# Mutating a minibinder against a Paenibacillus OmpA-like protein

The target is an OmpA-like domain-containing protein from an unclassified Paenibacillus.

Target sequence: MDLDMALSWIVSHVFSEYPEAIRIEGHTGVDNTAMRALFAKSLFVLEAYHRKSWRQAGLLFDSVGYVVIRVDWENNQVTPIPRSIK

Starting binder: MSKKTKRFFFTALGFNRRAFRRWKKRWKRFRREVRSNPELSEEEKRELLRAFLREMVEAVTGAPVYVFETEEEEREFYRRLFQ

Predicted structure:
């Protein structure tokens, strides 16, 4: 199984088994470039930066939040965050 | 304020490809078994499949999965995340 399709497979099954769910949120470390790339390939949009949100080995690290919304999954598209919203 | 919005949340320490392959196979067998079981209601079938998917995501990503139905649950989750 191609890794590029693995997260998309999970998304499809979560939305199918949770028909009431609007959003799937995934969080990872800011430096986890492989996971961030996988999010981007799976219709996820970067929505949040969380300062010092992860504790590992007594140290705090930054994380990022990626979200896929049901309407984008249904339409196989990415609706970007509007640049003008404050 | 969003009411009754169910949110599927996970933290990914990584993406375990071997675990994904193993759990995908287990999912296919489990789903078939659950869907063909006449003793289960549709709601029971749904909850069993949901529980299995949560376990799969946890195994693949290396961290717990959360499904939030209220803002209170979400606030409690974030509070624990920093402890």
């Amino acid at each position: 199984m191609d890794l590029d399709m693995a997260l998309s497979w999970i998304v499809s099954h979560v939305f199918s088994e949770y028909p009431e769910a609007i959003r799937i949120e995934g969080h990872t470390g800011v430096d986890n470039t492989a996971m961030r790339a996988l999010f981007a390939k799976s219709l996820f949009v970067l929505e949040a930066y969380h300062r010092k949100s992860w504790r590992q080995a007594g140290l705090l690290f930054d994380s990022v939040g990626y979200v896929v919304i049901r309407v984008d999954w249904e339409n196989n598209q990415v609706t970007p965050i509007p640049r003008s919203i404050k | 304020m969003s009411k009754k919005t169910k949110r599927f949340f996970f933290t990914a320490l990584g993406f375990n490809r071997r675990a994904f392959r193993r759990w995908k196979k287990r999912w296919k067998r489990f789903r078939r078994e659950v869907r063909s079981n006449p003793e289960l209601s549709e709601e029971e079938k749904r909850e069993l499949l949901r529980a299995f998917l949560r376990e799969m995501v946890e195994a693949v990503t290396g961290a717990p999965v959360y499904v939030f139905e209220t803002e209170e649950e979400e606030r409690e989750f974030y509070r624990r995340l920093f402890q």

All structures here are modeled, and every effect on binding is a computed estimate that no experiment has checked.

## Round 1: p.Lys6Phe and p.Arg50Phe

Binder residues Lys6, in a loop, and Arg50, in helix 2, both touch target Tyr18 and form salt bridges with Glu20. Arg50 also hydrogen-bonds to the target's Glu17 backbone. With phenylalanine at both, predicted affinity falls, and the starting design remains the running best. The rings still reach Tyr18, but the salt bridges and that hydrogen bond vanish, a plausible cost.

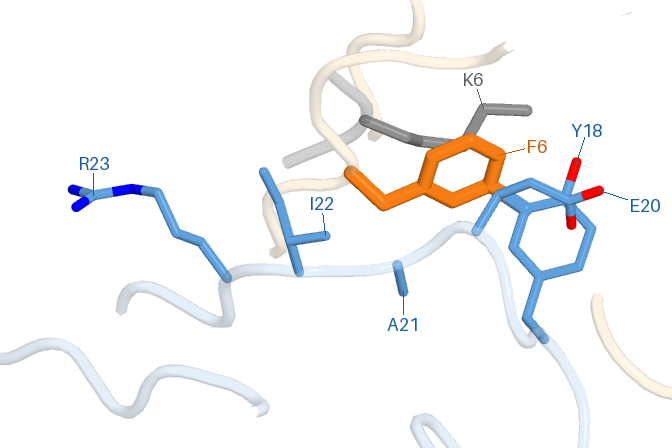
p.Lys6Phe near target Tyr18, Glu20 and Ala21, with the old side chain gray, the new one orange and target residues blue. Throughout, dashed lines are the polar contacts of just the one model drawn; a bond that most other predictions lack is treated as absent in the text.

## Round 2: p.Arg7Lys and p.Lys24Met

Arg7, in the binder's first strand, forms a salt bridge with target Glu25 near the like-charged Arg23. Lys24, in helix 1, lies against target Met1 and Trp9. Predicted binding is essentially unchanged, and neither mutation is kept. Both replacements preserve these contacts, probably because they supply a similar charge and a similar hydrocarbon stem, respectively.

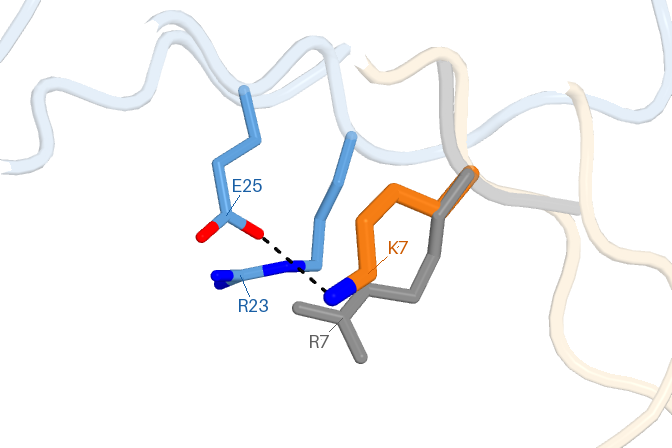
p.Arg7Lys beside target Arg23 and Glu25.

## Round 3: p.Phe9Tyr and p.Gln83Asn

The binder's strand residue Phe9 rests on target Glu25 and His27, while its terminal Gln83 has no lasting contact. Predicted affinity holds level, so the running best stays. Tyr9 touches the same pair, its hydroxyl apparently adding little, and Asn83 stays uninvolved.

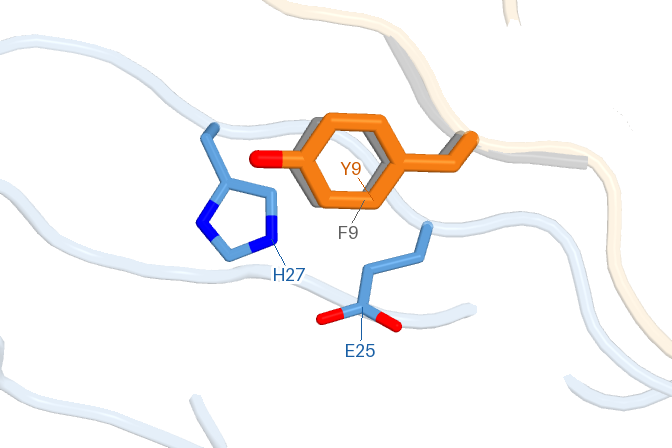
p.Phe9Tyr with target Glu25 and His27.

## Round 4: p.Ala12Asn and p.Phe20Ile

Binder Ala12 makes backbone hydrogen bonds to target His27 and Thr28 and touches Met35. Phe20, in helix 1, covers target Met1, Ala6, Trp9 and Ile10. Predicted affinity falls sharply, and the pair is discarded. Asn12 only grazes target Asn32, and Ile20 only grazes Leu3 and Ala6. Either the disrupted strand end or the lost aromatic cover could be responsible.

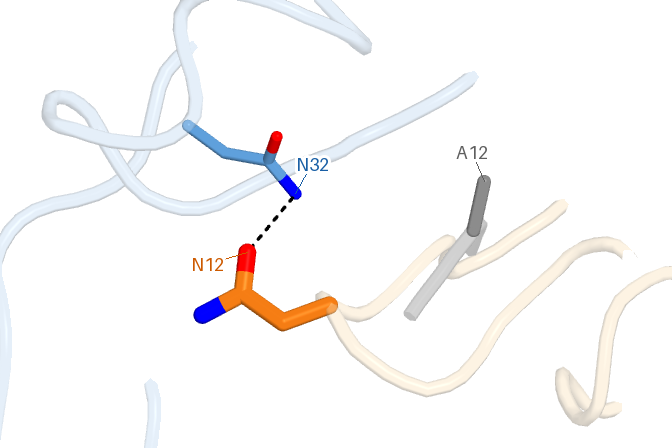
p.Ala12Asn near target Asn32, with the old binder laid onto the new pose.

## Round 5: p.Leu53Asn and p.Val57Lys

In binder helix 2, Leu53 sits against target His13, Val14 and Glu17, and Val57 brushes Ile10. Predicted binding is greatly reduced, leaving the running best in place. The model finds no reliable bound arrangement, perhaps because polar groups suit this largely nonpolar stretch poorly.

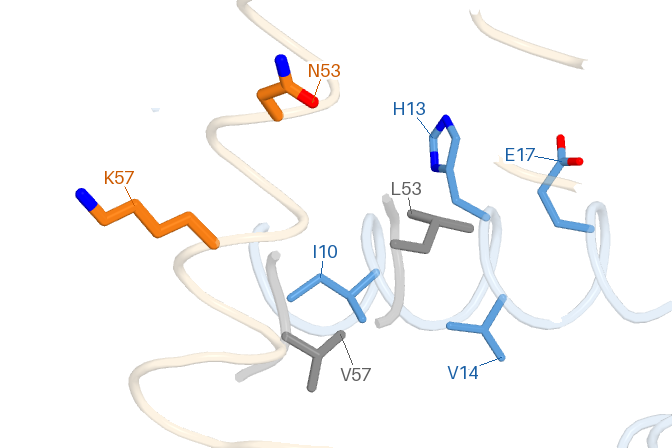
p.Leu53Asn and p.Val57Lys laid onto the earlier pose, near target Ile10, His13, Val14 and Glu17.

## Round 6: p.Phe9Val and p.Leu13Ala

Binder Phe9 contacts target Glu25 and His27. The loop residue Leu13 touches target Trp54 and hydrogen-bonds through its backbone to Asn32. Predicted affinity is about the same, and the variant is set aside. Val9 loses His27 and Ala13 loses Trp54, but the backbone bond survives, suggesting that neither large side chain is essential.

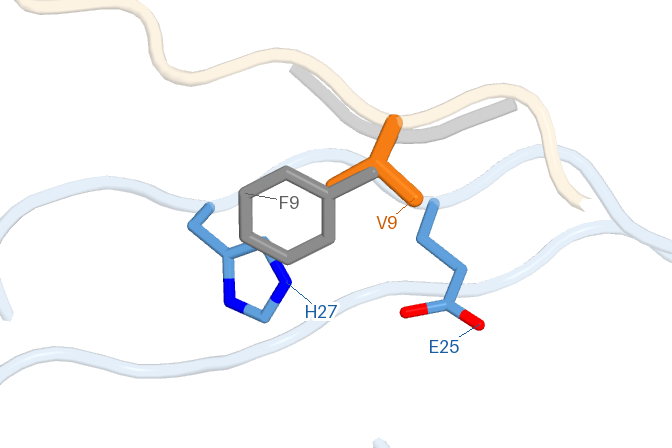
p.Phe9Val beside target Glu25 and His27.

## Round 7: p.Phe8Asn and p.Arg50Met

Binder Phe8 nestles among target Val14, Tyr18 and Ile24 while its backbone pairs with Arg23 and Glu25. Arg50 engages target Glu17, Tyr18 and Glu20. Predicted affinity falls steeply, and both mutations are dropped. No dependable complex emerges. Asparagine likely fits the hydrophobic site badly, and methionine cannot reproduce arginine's polar bonds.

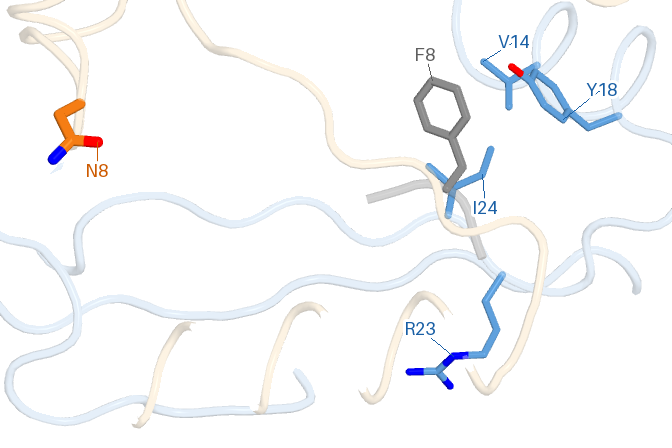
p.Phe8Asn laid onto the earlier pose, among target Val14, Tyr18, Arg23 and Ile24.

## Round 8: p.Arg50Glu and p.Leu53Glu

Binder Arg50 and Leu53 both contact target Glu17, and Arg50 also pairs with Glu20. With two glutamates, predicted binding is severely reduced, so the running best stands. The binder's placement becomes uncertain, plausibly because the new negative charges face an already acidic patch.

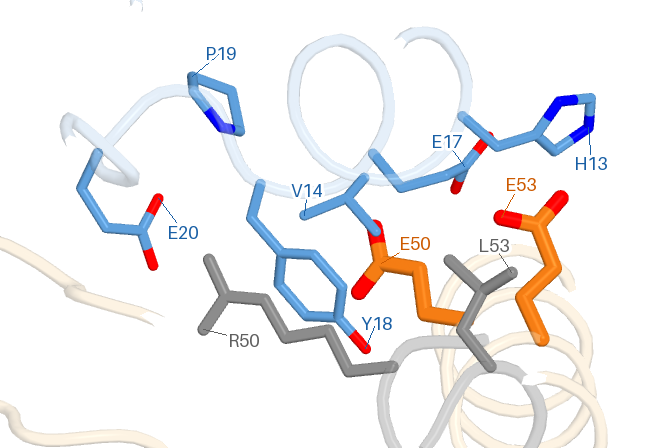
p.Arg50Glu and p.Leu53Glu near target His13, Val14, Glu17, Tyr18 and Glu20.

## Round 9: p.Leu81Met and p.Phe82Ser

In binder helix 3, Phe82 leans on target Ser53, which Leu81 just reaches. Predicted affinity shows no real change, and the pair is not retained. Neither new residue holds a steady contact, so this end of the helix seems to contribute little.

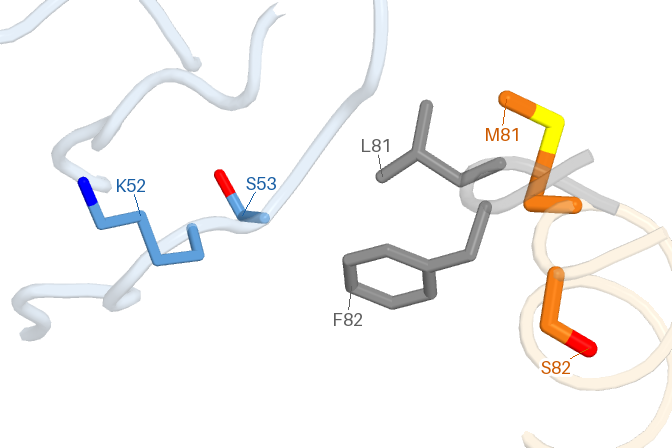
p.Leu81Met and p.Phe82Ser near target Lys52 and Ser53.

## Round 10: p.Phe8Asp and p.Leu81Thr

Binder Phe8 occupies the site formed by target Val14, Tyr18 and Ile24, whereas Leu81 skims Ser53. Predicted affinity falls a long way, and the variant is abandoned. The model cannot place it with confidence. Since position 81 tolerated a change in round 9, burying a charge at position 8 is the likelier cause.

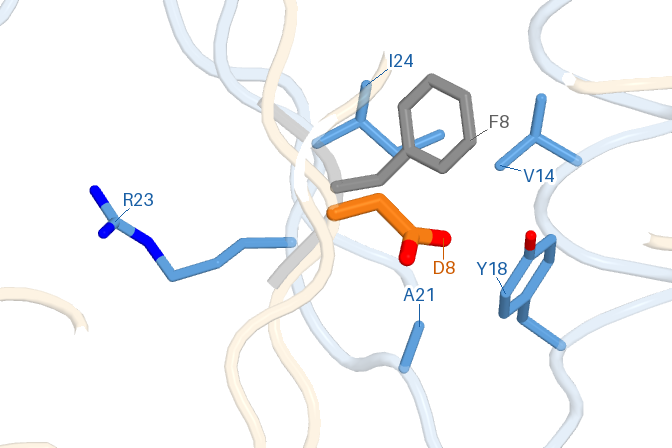
p.Phe8Asp among target Val14, Tyr18, Ala21 and Ile24.

## Round 11: p.Lys6Phe and p.Arg17Ser

Binder Lys6 touches target Tyr18, Glu20 and Ala21, with a salt bridge to Glu20. Arg17, in helix 1, meets target Leu3. Predicted binding is effectively unchanged, and the starting design continues. Phe6 keeps all three neighbors without the salt bridge, and Ser17 hardly reaches Leu3. This tolerance hints that p.Arg50Phe was the costlier mutation in round 1.

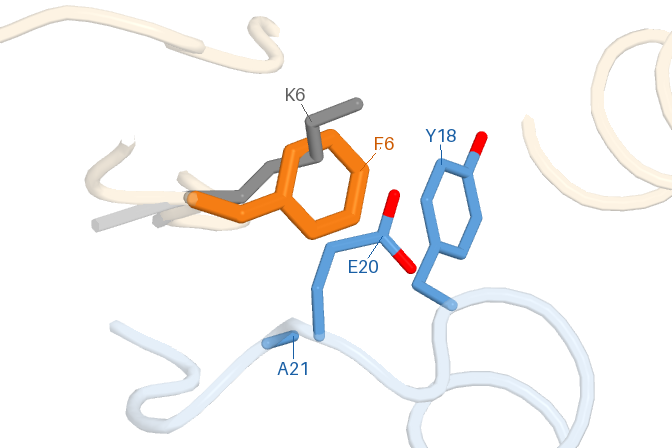
p.Lys6Phe against target Tyr18, Glu20 and Ala21.

## Round 12: p.Phe8Tyr and p.Leu53Arg

Binder Phe8 and Leu53 both press on target Val14, with Phe8 also reaching Tyr18 and Ile24. Predicted binding is drastically reduced, and neither mutation goes forward. No trustworthy docked structure results. Each adds bulk and polarity around Val14, so either could be at fault.

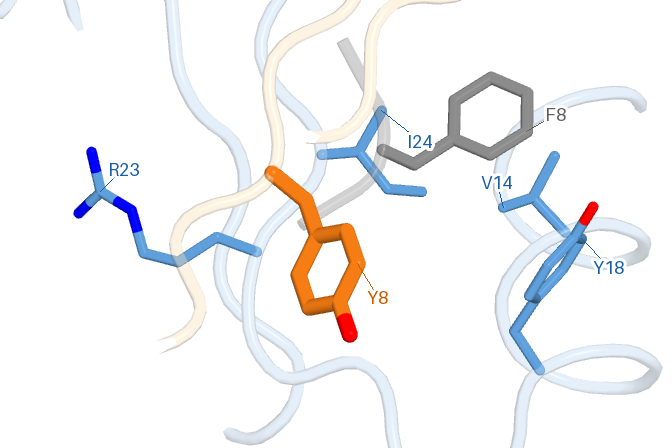
p.Phe8Tyr laid onto the earlier pose, near target Val14, Tyr18 and Ile24.

## Round 13: p.Arg7Lys and p.Phe8Ile

On the binder's strand, Arg7 pairs with target Glu25, and Phe8 contacts Val14, Tyr18 and Ile24. Predicted affinity rises, and this variant becomes the running best. Lys7 keeps the salt bridge, Ile8 keeps the packing and backbone bonds, and binder Trp27 gains a hydrogen bond to target His13. Isoleucine's preference for strands may help, though neither mutation is tested alone.

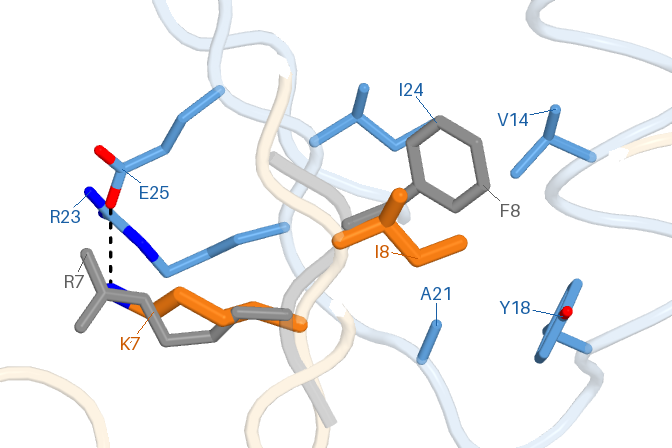
p.Arg7Lys and p.Phe8Ile with target Val14, Tyr18, Arg23, Ile24 and Glu25.

## Round 14: p.Lys7Arg and p.Ile8Val

Binder Lys7 now pairs with target Glu25, and Ile8 touches Val14, Tyr18 and Ile24. With arginine and valine, predicted affinity falls, so the round 13 design stays. Arg7 retains the salt bridge, but Val8 no longer reaches Tyr18. Valine also favors strands, so its smaller size may be the problem.

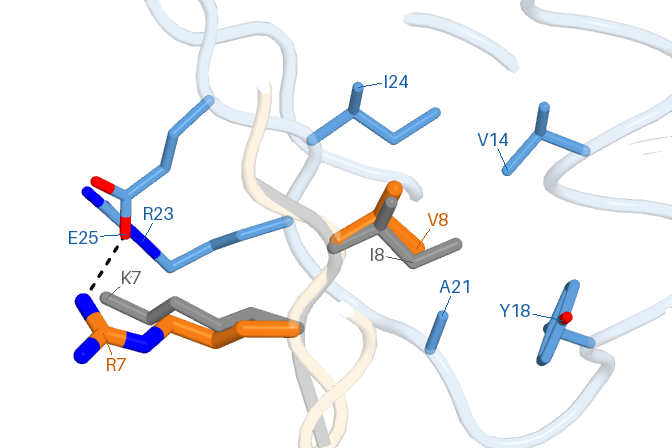
p.Lys7Arg and p.Ile8Val with target Val14, Tyr18, Arg23, Ile24 and Glu25.

## Round 15: p.Lys28Leu and p.Arg50His

Lys28, in binder helix 1, scarcely meets target Trp9. Arg50 bonds to the target's Glu17 backbone and to Glu20, and touches Tyr18. Predicted binding is improved, and both mutations join the running best. Leu28 settles against Trp9. His50 gives up the salt bridge but keeps the hydrogen bond and rests on Glu17 and Tyr18. Either residue's added packing could explain the gain.

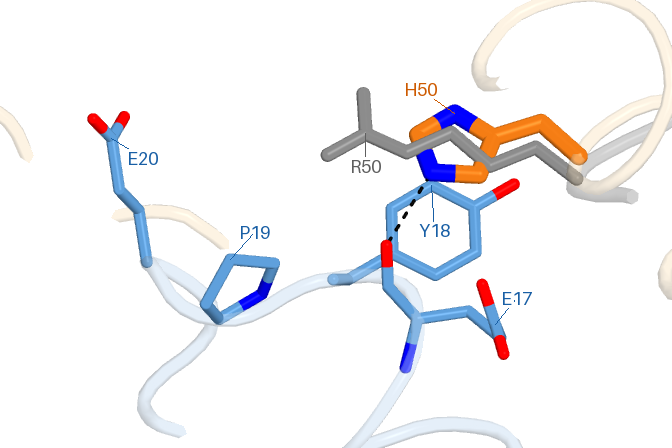
p.Arg50His beside target Glu17, Tyr18 and Glu20.

## Round 16: p.Ala12Tyr and p.Glu74Asn

Binder Ala12 bonds to target His27 and Thr28 and touches Met35, while Glu74, in helix 3, sits near the like-charged target Glu25. Predicted binding is reduced, and the round 15 design remains. Asn74 removes the repulsion, but Tyr12 trades alanine's contacts for target Trp54, and binder Phe10 loses its packing on Glu25 and Phe39. Together with round 4, this suggests that position 12 has little room.

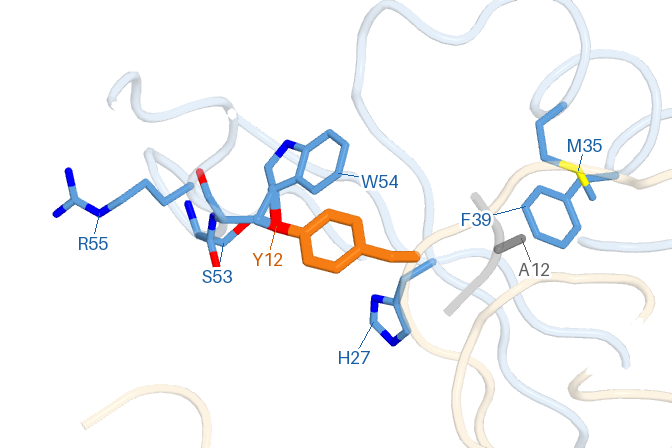
p.Ala12Tyr near target His27, Met35, Phe39 and Trp54.

## Round 17: p.Lys6Ile and p.Tyr78Lys

In the running best, Lys6 touches target Ala21 and makes a backbone bond with Ile22. Tyr78, in helix 3, hydrogen-bonds to target Glu25 and His27. Predicted affinity rises, and both mutations are carried forward. Ile6 adds packing on Tyr18 and Glu20 and a backbone bond to Glu20, while Lys78 forms a salt bridge with Glu25. Ile8 shifts from Val14 toward Ala21. Longer strand pairing and charge complementarity may both contribute.

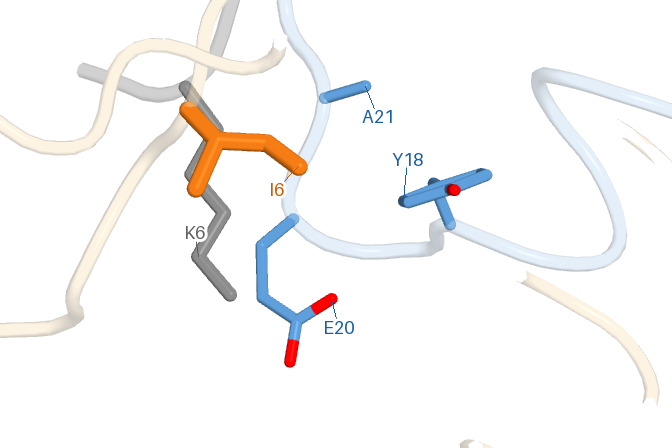
p.Lys6Ile against target Tyr18, Glu20 and Ala21.

## What the predictions favor

The round 17 design is the best overall, with a confidently modeled interface and predicted binding far better than at the start. It carries p.Lys6Ile, p.Arg7Lys, p.Phe8Ile, p.Lys28Leu, p.Arg50His and p.Tyr78Lys.

Final binder: MSKKTIKIFFTALGFNRRAFRRWKKRWLRFRREVRSNPELSEEEKRELLHAFLREMVEAVTGAPVYVFETEEEEREFKRRLFQ

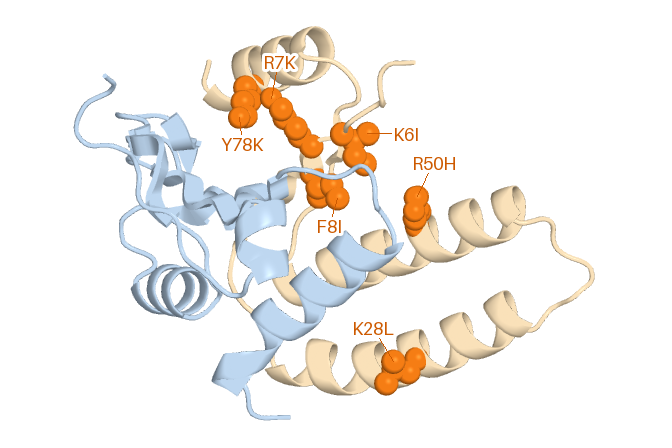
The final complex, with the target pale blue, the binder pale orange and side chains that differ from the start as orange spheres.

The predictions favor a binder strand that pairs with the target's backbone from Glu20 to His27. Along it, position 8 suits a hydrophobic residue large enough to reach target Tyr18, such as isoleucine, and position 12 suits a small one. Isoleucine fits position 6, and positive charges at 7 and 78 complement target Glu25.

Nonpolar binder side chains cover the target's helices: Phe20, Trp27 and Leu28 on Trp9, and Leu53 on Val14. Phe10 and Phe15 also pack extensively, though neither was mutated. Position 50 appears to prefer a hydrogen-bond donor for the target's Glu17 backbone, while positions 9, 13 and 81 to 83 look more permissive.

Because mutations came in pairs, these assignments are inferences. The patterns to avoid are polar or charged residues at binder positions 8 and 53, larger residues at 12, loss of the ring at 20, and acids facing target Glu17 and Glu20.